Biochemist: The target is a STAS domain-containing protein from Priestia, possibly just one domain of it.

Target sequence: MLIEKGISVLPLIGTLNERRIKMLYNSFTSRNTSSKDRYLILDVSGLAQFNDSFGRDILNIYNWLKLMGTQLVLTGISPNMAIHMSTIEDDMSFILVYQNIKDALPKLRL

Starting minibinder: MAAERLAELLDAGDMEGATRLMAEAKESDDREEFREAREVGIRFIREGRFKKKIPAVGFIQLLAEDDEELEELQREADEILEAR

This is the structural model for those sequences.
């Protein structure tokens, strides 16, 4: 969903599993070939459950969007998600993180 | 007491343990224990003792009692990270 020029929002709702991850990859490929977003806000506040691969999946999405020239922005990370992501050895400091979409948007417009 | 245990975990850099303990305190019936632990956690954030943003984002959500406080604590953490 395009919020404004160069910024899109993708809310994830429900359960994140392997099938949904594959659907996300297909969606990103199709979207980036037809639009040139500078930022994609991936809002995870609506995820009820996630598996042990959550942090790795986020890194893979980040790297993939980076190849397309799009910066991944995460919003809505829960304490449990943060715990899972803290166990990942890879440096995640390059991923922009904000509490919610309202907080992220003003920062991305600068 | 939860506050003392939280301080020990934070001093050790154990953000995973600190986050789990703070979540337990928040879900408990002991409001005084939660308030005491919350004060320790807020001081940790404001003193800039955290290292990485993602663990801090998750931890701050357990400290804040409303949206205004959440925004304030996150803004303070962001300012600290930008100053490094």
């Amino acid at each position: 969903m395009l919020i404004e020029k160069g910024i899109s929002v993708l809310p994830l709702i429900g359960t994140l599993n392997e099938r949904r991850i594959k659907m996300l990859y297909n969606s990103f490929t199709s979207r980036n070939t037809s639009s040139k977003d500078r930022y994609l806000i991936l809002d995870v506040s609506g995820l009820a459950q996630f598996n042990d691969s959550f942090g790795r999946d986020i890194l893979n999405i980040y790297n993939w969007l980076k190849l397309m020239g799009t910066q991944l922005v995460l919003t809505g990370i829960s304490p449990n998600m943060a715990i899972h992501m803290s166990t990942i050895e890879d440096d995640m400091s390059f991923i922009l993180v904000y509490q919610n979409i309202k907080d992220a948007l003003p920062k991305l417009r600068l | 007491m939860a506050a003392e245990r939280l301080a020990e975990l934070l001093d050790a850099g154990d953000m995973e343990g600190a986050t789990r303990l703070m979540a337990e305190a928040k879900e408990s019936d002991d409001r005084e224990e939660f308030r005491e632990a919350r004060e320790v956690g807020i001081r940790f954030i404001r003193e800039g003792r955290f290292k990485k943003k993602i663990p801090a984002v998750g931890f701050i959500q357990l400290l804040a009692e409303d949206d205004e406080e959440l925004e304030e604590l996150q803004r303070e953490a962001d300012e600290i990270l930008e100053a490094r």

Structural biologist: All the complexes are computed models, so the binding outcomes are predictions, not measurements.

Biochemist: Could E16D+I54F boost the binder's predicted affinity for the target?

Structural biologist: No, it likely reduces binding sharply. Binder E16, in helix 2, rests against target I83, while I54, in helix 4, nestles among target A82, M85, M92 and V97. The candidate has no reliable placement. Phenylalanine may crowd that hydrophobic patch, though the shorter aspartate could also contribute.

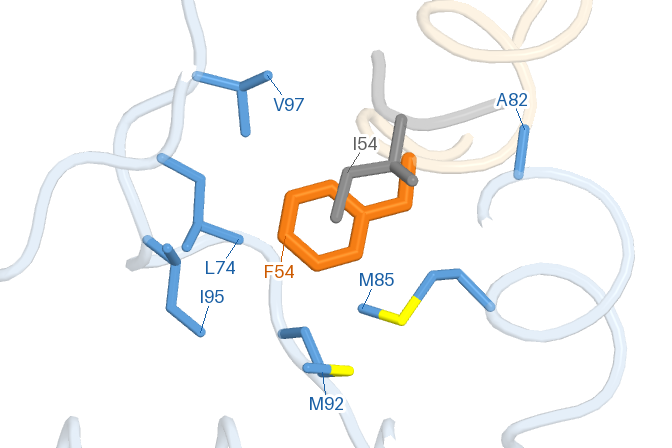
I54F near target A82, M85, M92 and V97, with the old side chain gray, the new one orange and target residues blue. These views use one predicted model apiece and draw its polar contacts as dashes; the text follows the consensus of the predictions, so the two can differ.

Biochemist: Is modelled binding worse or better with V57I+E71I?

Structural biologist: Much worse, by prediction, with no dependable binding mode. Binder V57 touches target V97 and hydrogen-bonds through its backbone to Q99. Binder E71, in helix 5, forms a salt bridge with target K102. Isoleucine cannot make that bridge, a plausible cost, but the mutations aren't separated here.

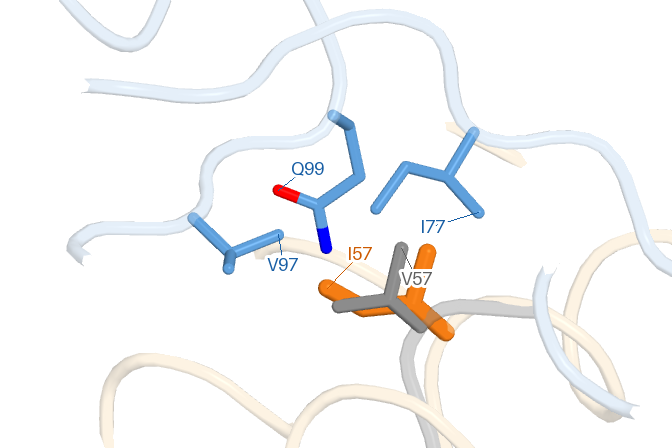
V57I beside target I77, V97 and Q99.

Biochemist: Is predicted binding gained or reduced with Q61Y+L62A?

Structural biologist: Greatly reduced in the model, and the docking is uncertain. Binder Q61 hydrogen-bonds to the target's I77 backbone and Q99, and both it and L62 lean on target P79. Tyrosine probably cannot reproduce the amide's bonds, and alanine offers less surface to the proline.

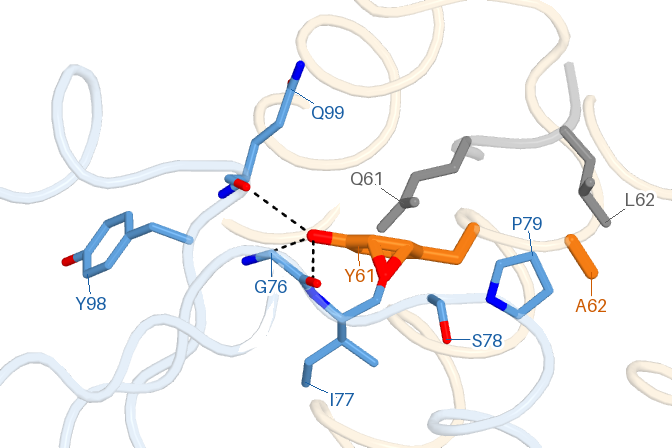
Q61Y+L62A around target I77, P79 and Q99.

Biochemist: Tighter or looser after L70W?

Structural biologist: Far looser, the prediction says. Binder L70, in helix 5, lies against Q99 in a target loop. No convincing complex emerges with tryptophan, whose large ring may not fit this polar spot.

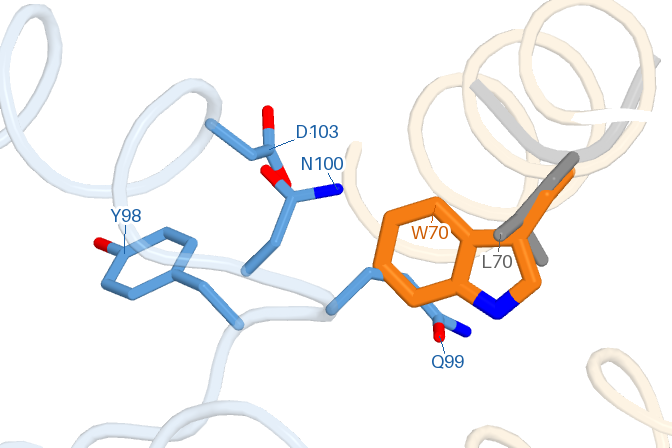
L70W overlaid on the baseline pose, near target Y98, Q99, N100 and D103.

Biochemist: Is the binder predicted to bind better with I54E+P55K?

Structural biologist: No, it's expected to bind much worse, and its position is unresolved. Glutamate would put a charge against target M85, M92 and V97, which is usually costly. Binder P55 only grazes target A82 and S86, though lysine there could do its own harm.

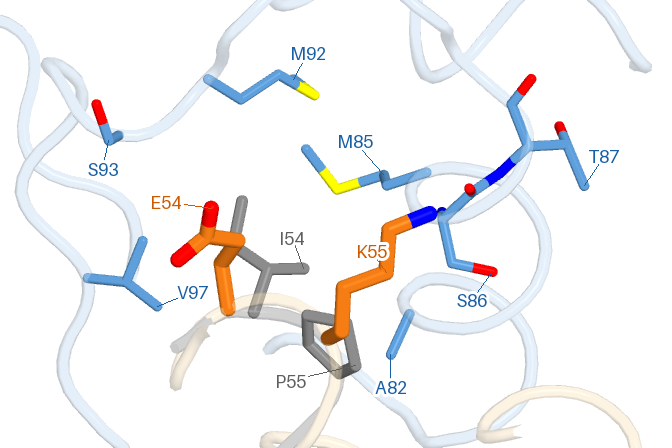
I54E+P55K overlaid on the baseline pose, near target A82, M85, S86 and V97.

Biochemist: Could G58Y strengthen the computed binding?

Structural biologist: No, it likely weakens it greatly. Binder G58, in helix 4, just brushes target P79 and A82. Having no side chain may let the helix approach closely. Tyrosine could obstruct that, and the model finds no trustworthy arrangement.

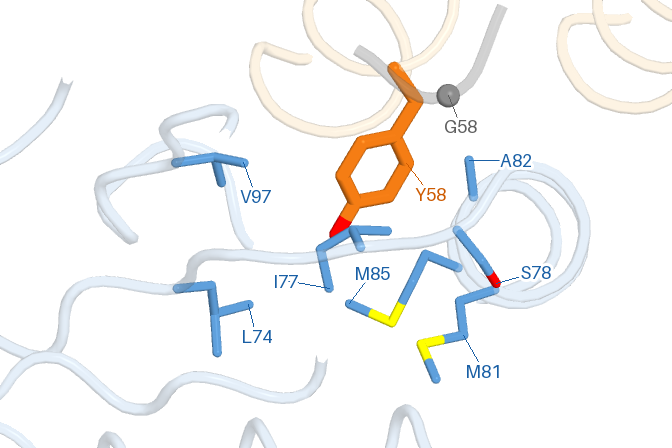
G58Y near target I77, M81, A82 and M85.

Biochemist: Worse or better with K53R+D78F?

Structural biologist: Predicted to be far worse, without a settled pose. Binder K53 lies on target strand residue V97 and hydrogen-bonds to its backbone. Arginine keeps the charge but changes the geometry. Binder D78 sits lightly against target K107, where phenylalanine removes a complementary charge. Either could matter.

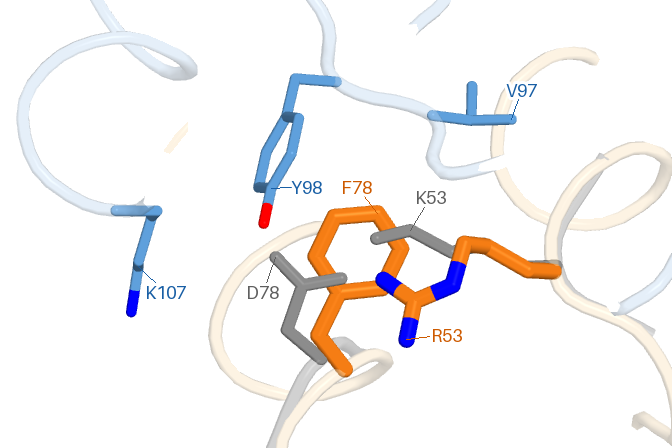
K53R+D78F with target V97, Y98 and K107.

Biochemist: Is binding expected to rise or fall with I60M+Q61N?

Structural biologist: Predicted binding falls, and the placement is doubtful. Binder I60 has only glancing contact with target Q99. Asparagine keeps Q61's amide but is a carbon shorter, perhaps too short to span target I77 and Q99. Methionine's share is unknown.

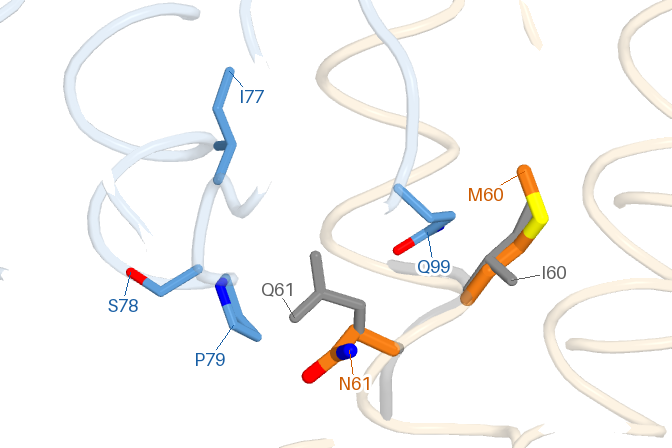
I60M+Q61N overlaid on the baseline pose, beside target I77, P79 and Q99.

Biochemist: Tighter or looser with E16V+L70Q?

Structural biologist: Tighter, as modelled, so this becomes the baseline. Binder V16 keeps the contact with target I83, now without a charge beside that hydrophobic residue. Binder Q70 still lies against target Q99 and adds a hydrogen bond that leucine cannot make. Elsewhere, binder E82 gains a salt bridge with target K107, while V57 loses its backbone bond to target Q99. Both mutations look chemically suitable, but neither can take sole credit.

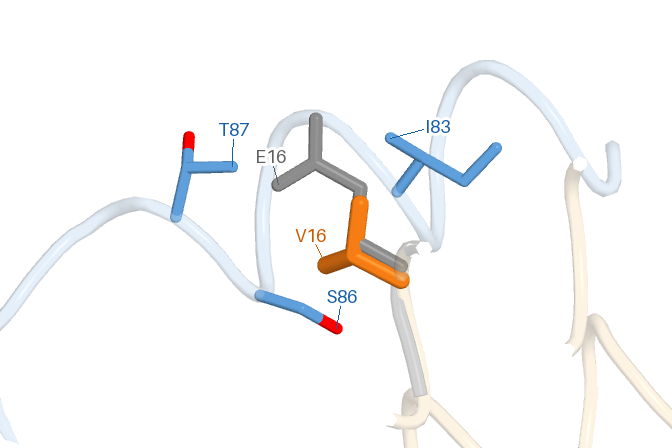
E16V beside target I83, S86 and T87.

Biochemist: Is it expected to bind better with K53Y+P55H?

Structural biologist: No, the computed binding is much weaker, with no clear docking. Tyrosine replaces the lysine that reaches the target's V97 backbone, and histidine introduces a ring near target S86. A lost hydrogen bond or crowding could be responsible.

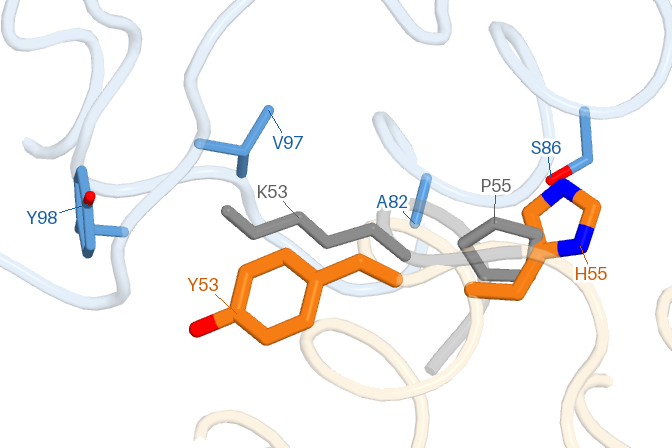
K53Y+P55H overlaid on the baseline pose, near target S86, V97 and Y98.

Biochemist: Could I54L+Q61L+E82A raise the modelled affinity?

Structural biologist: No, it likely falls steeply, and the binder shifts. Binder L54 keeps target M85 and M92 but trades A82 and V97 for I88 and I95. Binder L61 touches target I77 and V97 without glutamine's hydrogen bonds, and alanine at binder 82 gives up the bridge to target K107. Binder K53 also leaves target V97, and V16 slides off target I83. The new hydrophobic contacts apparently don't compensate.

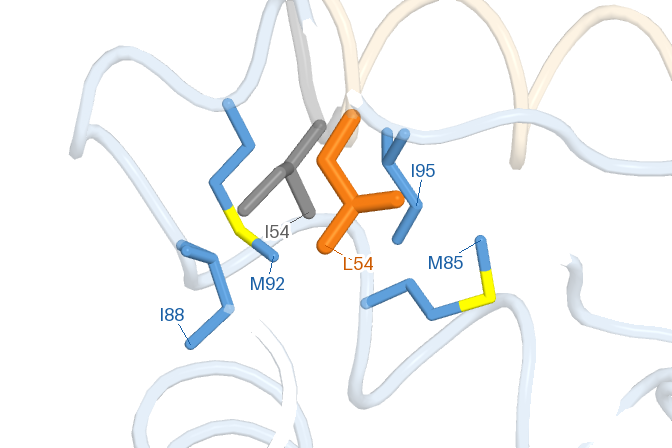
I54L with the baseline binder overlaid on the candidate's pose, among target M85, I88, M92 and I95.

Biochemist: Is computed binding worse or better with V16L?

Structural biologist: Far worse in the prediction, with no credible pose. Leucine is hydrophobic too, but it is longer and branches farther out than valine, so its shape may suit target I83 poorly.

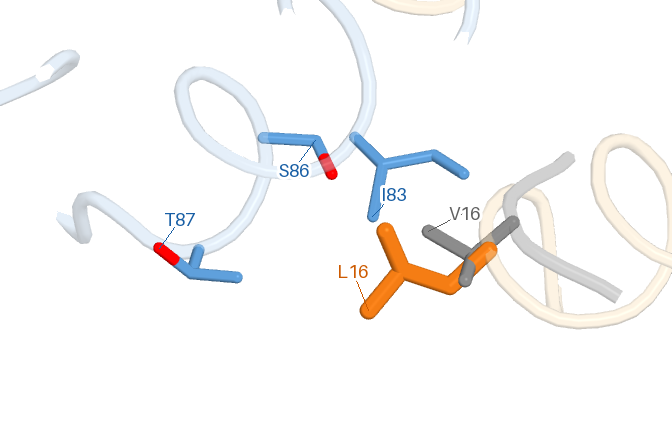
V16L next to target I83, S86 and T87.

Biochemist: Is predicted binding gained or reduced with G58M+Q61T+Q74Y?

Structural biologist: The model has it heavily reduced and cannot place the binder reliably. Methionine adds bulk near target P79 and A82, threonine shortens the reach toward target I77 and Q99, and tyrosine replaces Q74, another hydrogen-bond partner of target Q99. Their effects can't be untangled.

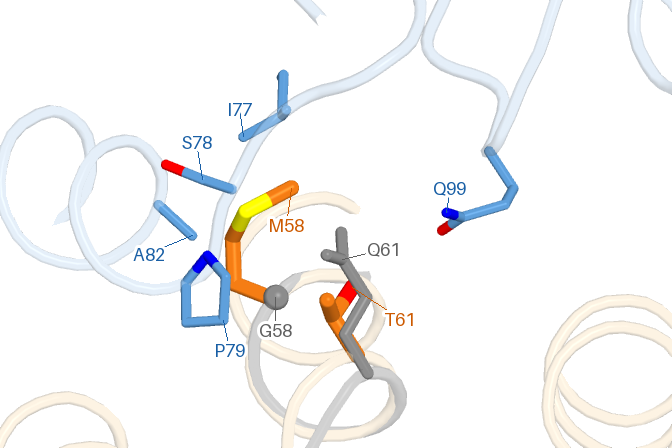
G58M+Q61T overlaid on the baseline pose, near target I77, P79, A82 and Q99.

Biochemist: Tighter or looser after E71S?

Structural biologist: Neither, really, as predicted. Binder S71 gives up the salt bridge to target K102 but hydrogen-bonds to Q99 and D103. Binder Q74 loses its packing against target Q99, and E82 its bridge to target K107. Gains and losses seem to cancel, and the baseline keeps E71.

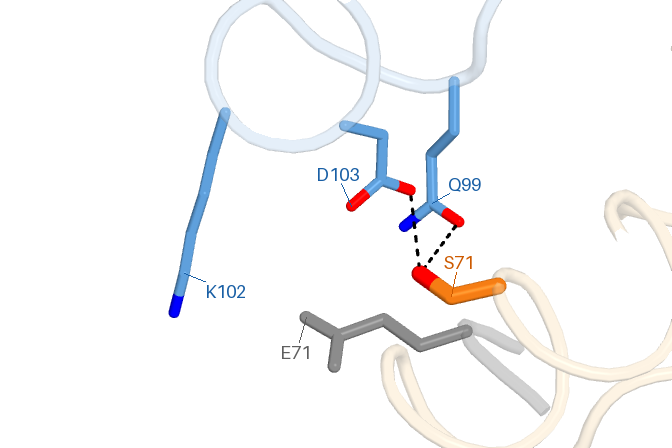
E71S among target Q99, K102 and D103.

Biochemist: Is it predicted to bind better with V16M?

Structural biologist: No, likely much worse, and the complex is poorly defined. Like leucine, methionine may be an awkward fit against target I83. The original glutamate is long too, though, so length alone doesn't explain it.

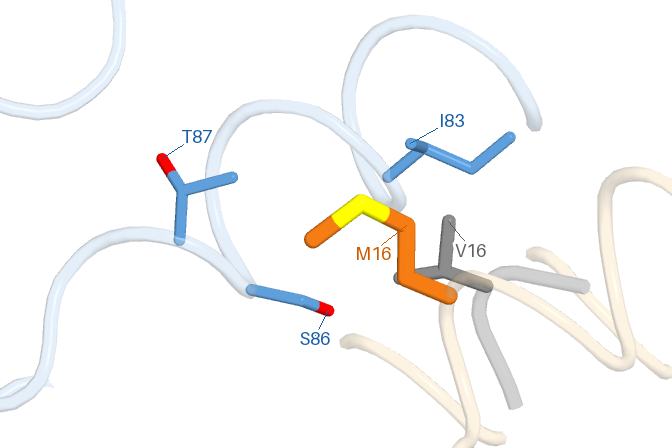
V16M near target I83, S86 and T87.

Biochemist: Could K53V boost the expected binding?

Structural biologist: No, predicted binding drops a long way. Binder V53 still touches target V97, but its side chain cannot hydrogen-bond to that backbone. Although binder V57 regains its backbone bond to target Q99, the result suggests lysine's polar tip matters beyond simple packing.

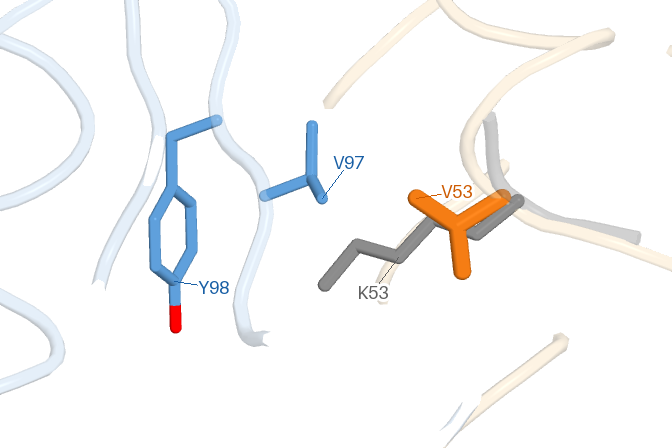
K53V beside target V97 and Y98.

Biochemist: Worse or better with L62Y+Q70H?

Structural biologist: Much worse, by the model, and the binder docks differently. Binder 62 leaves target P79, its tyrosine hydrogen-bonding to the target's I13 backbone and R20. Binder 70 leaves target Q99, its histidine meeting target R19 and M23. The rings may fit the original site poorly, and the new contacts seem an inadequate substitute.

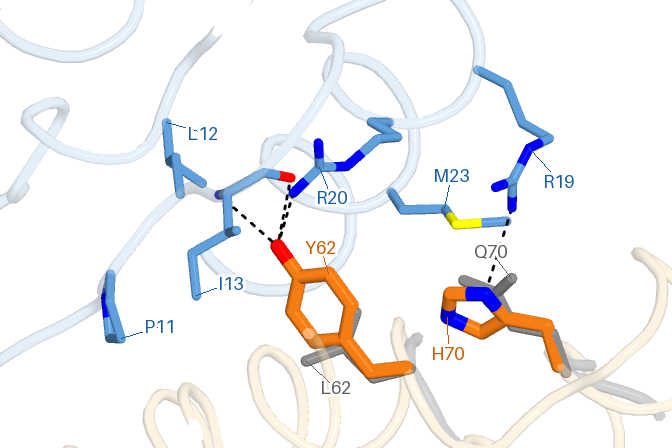
L62Y+Q70H with the baseline binder overlaid on the candidate's pose, near target I13, R19, R20 and M23.

Biochemist: Is modelled binding gained or reduced with E36R+P55L+V57I?

Structural biologist: Gained, according to the prediction, and all three join the baseline. Binder L55 rests on target S86, which proline only skims. Binder I57 covers target V97, Y98 and Q99, where the baseline's valine makes little contact. Fuller packing may outweigh the contacts lost from binder R20 to target I83 and from K53 and I54 to target V97. Position 36, in helix 3, has no persistent target contact either way, and no mutation is isolated. Still, V57I is evidently tolerated here, which casts suspicion on E71I in that earlier pair.

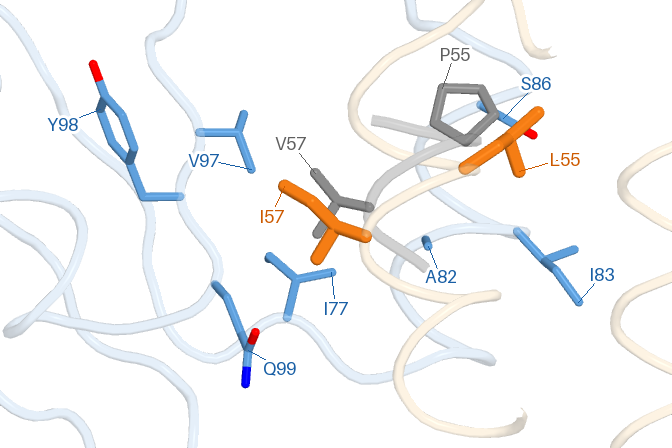
P55L+V57I against target S86, V97, Y98 and Q99.

Biochemist: Tighter or looser after E71D?

Structural biologist: Tighter in the model, so it's kept. Binder D71 holds the salt bridge to target K102, despite sitting near the like charge of D103. Packing returns between binder R20 and target I83 and between binder K53 and target V97, and I57 gains a backbone bond to target Q99. The shorter acid may let the binder seat more snugly.

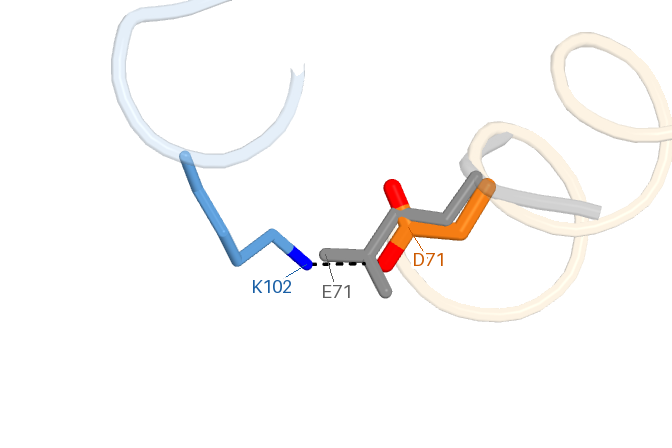
E71D beside target K102.

Biochemist: Which design is best overall?

Structural biologist: The one carrying E16V+E36R+P55L+V57I+L70Q+E71D. Its interface is modelled with confidence, and its predicted binding is far better than the starting design's.

Final sequence: MAAERLAELLDAGDMVGATRLMAEAKESDDREEFRRAREVGIRFIREGRFKKKILAIGFIQLLAEDDEEQDELQREADEILEAR

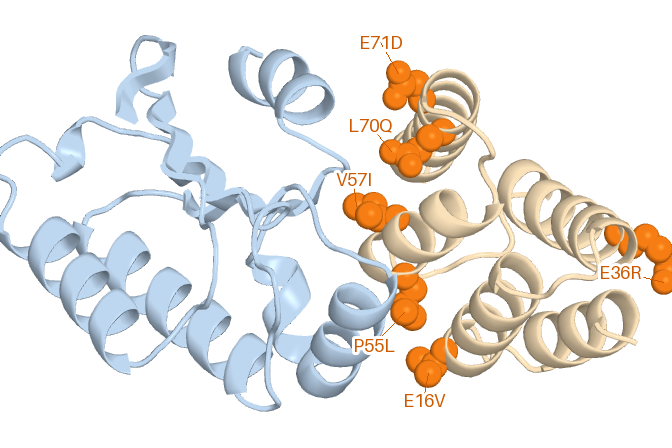
The final complex, with the target pale blue, the binder pale orange and side chains that differ from the start as orange spheres.

Biochemist: What does this target want from a binder?

Structural biologist: The predictions favor closely fitted aliphatic side chains surrounded by well-placed polar ones. On the binder, that means valine at 16, alongside T19 and R20, against target I83; isoleucine at 54 against target A82, M85 and V97; and leucine at 62 on target P79. Leucine at 55 and isoleucine at 57, supported only in combination, extend the packing to target S86 and the V97–Y98 strand.

For polar contacts, they favor binder K53 reaching the target's V97 backbone, Q61 linking target I77 and Q99, and Q70 and Q74 also bonding to target Q99. Acids at binder 71, preferably aspartate, and 82 pair with target K102 and K107, although serine at 71 is tolerated.

They favor keeping glycine at binder 58 and avoiding leucine or methionine at 16, valine at 53 and tryptophan at 70. Every candidate that replaces I54 or Q61, or adds an aromatic ring at the interface, has weaker predicted binding, though most of those carry other mutations too.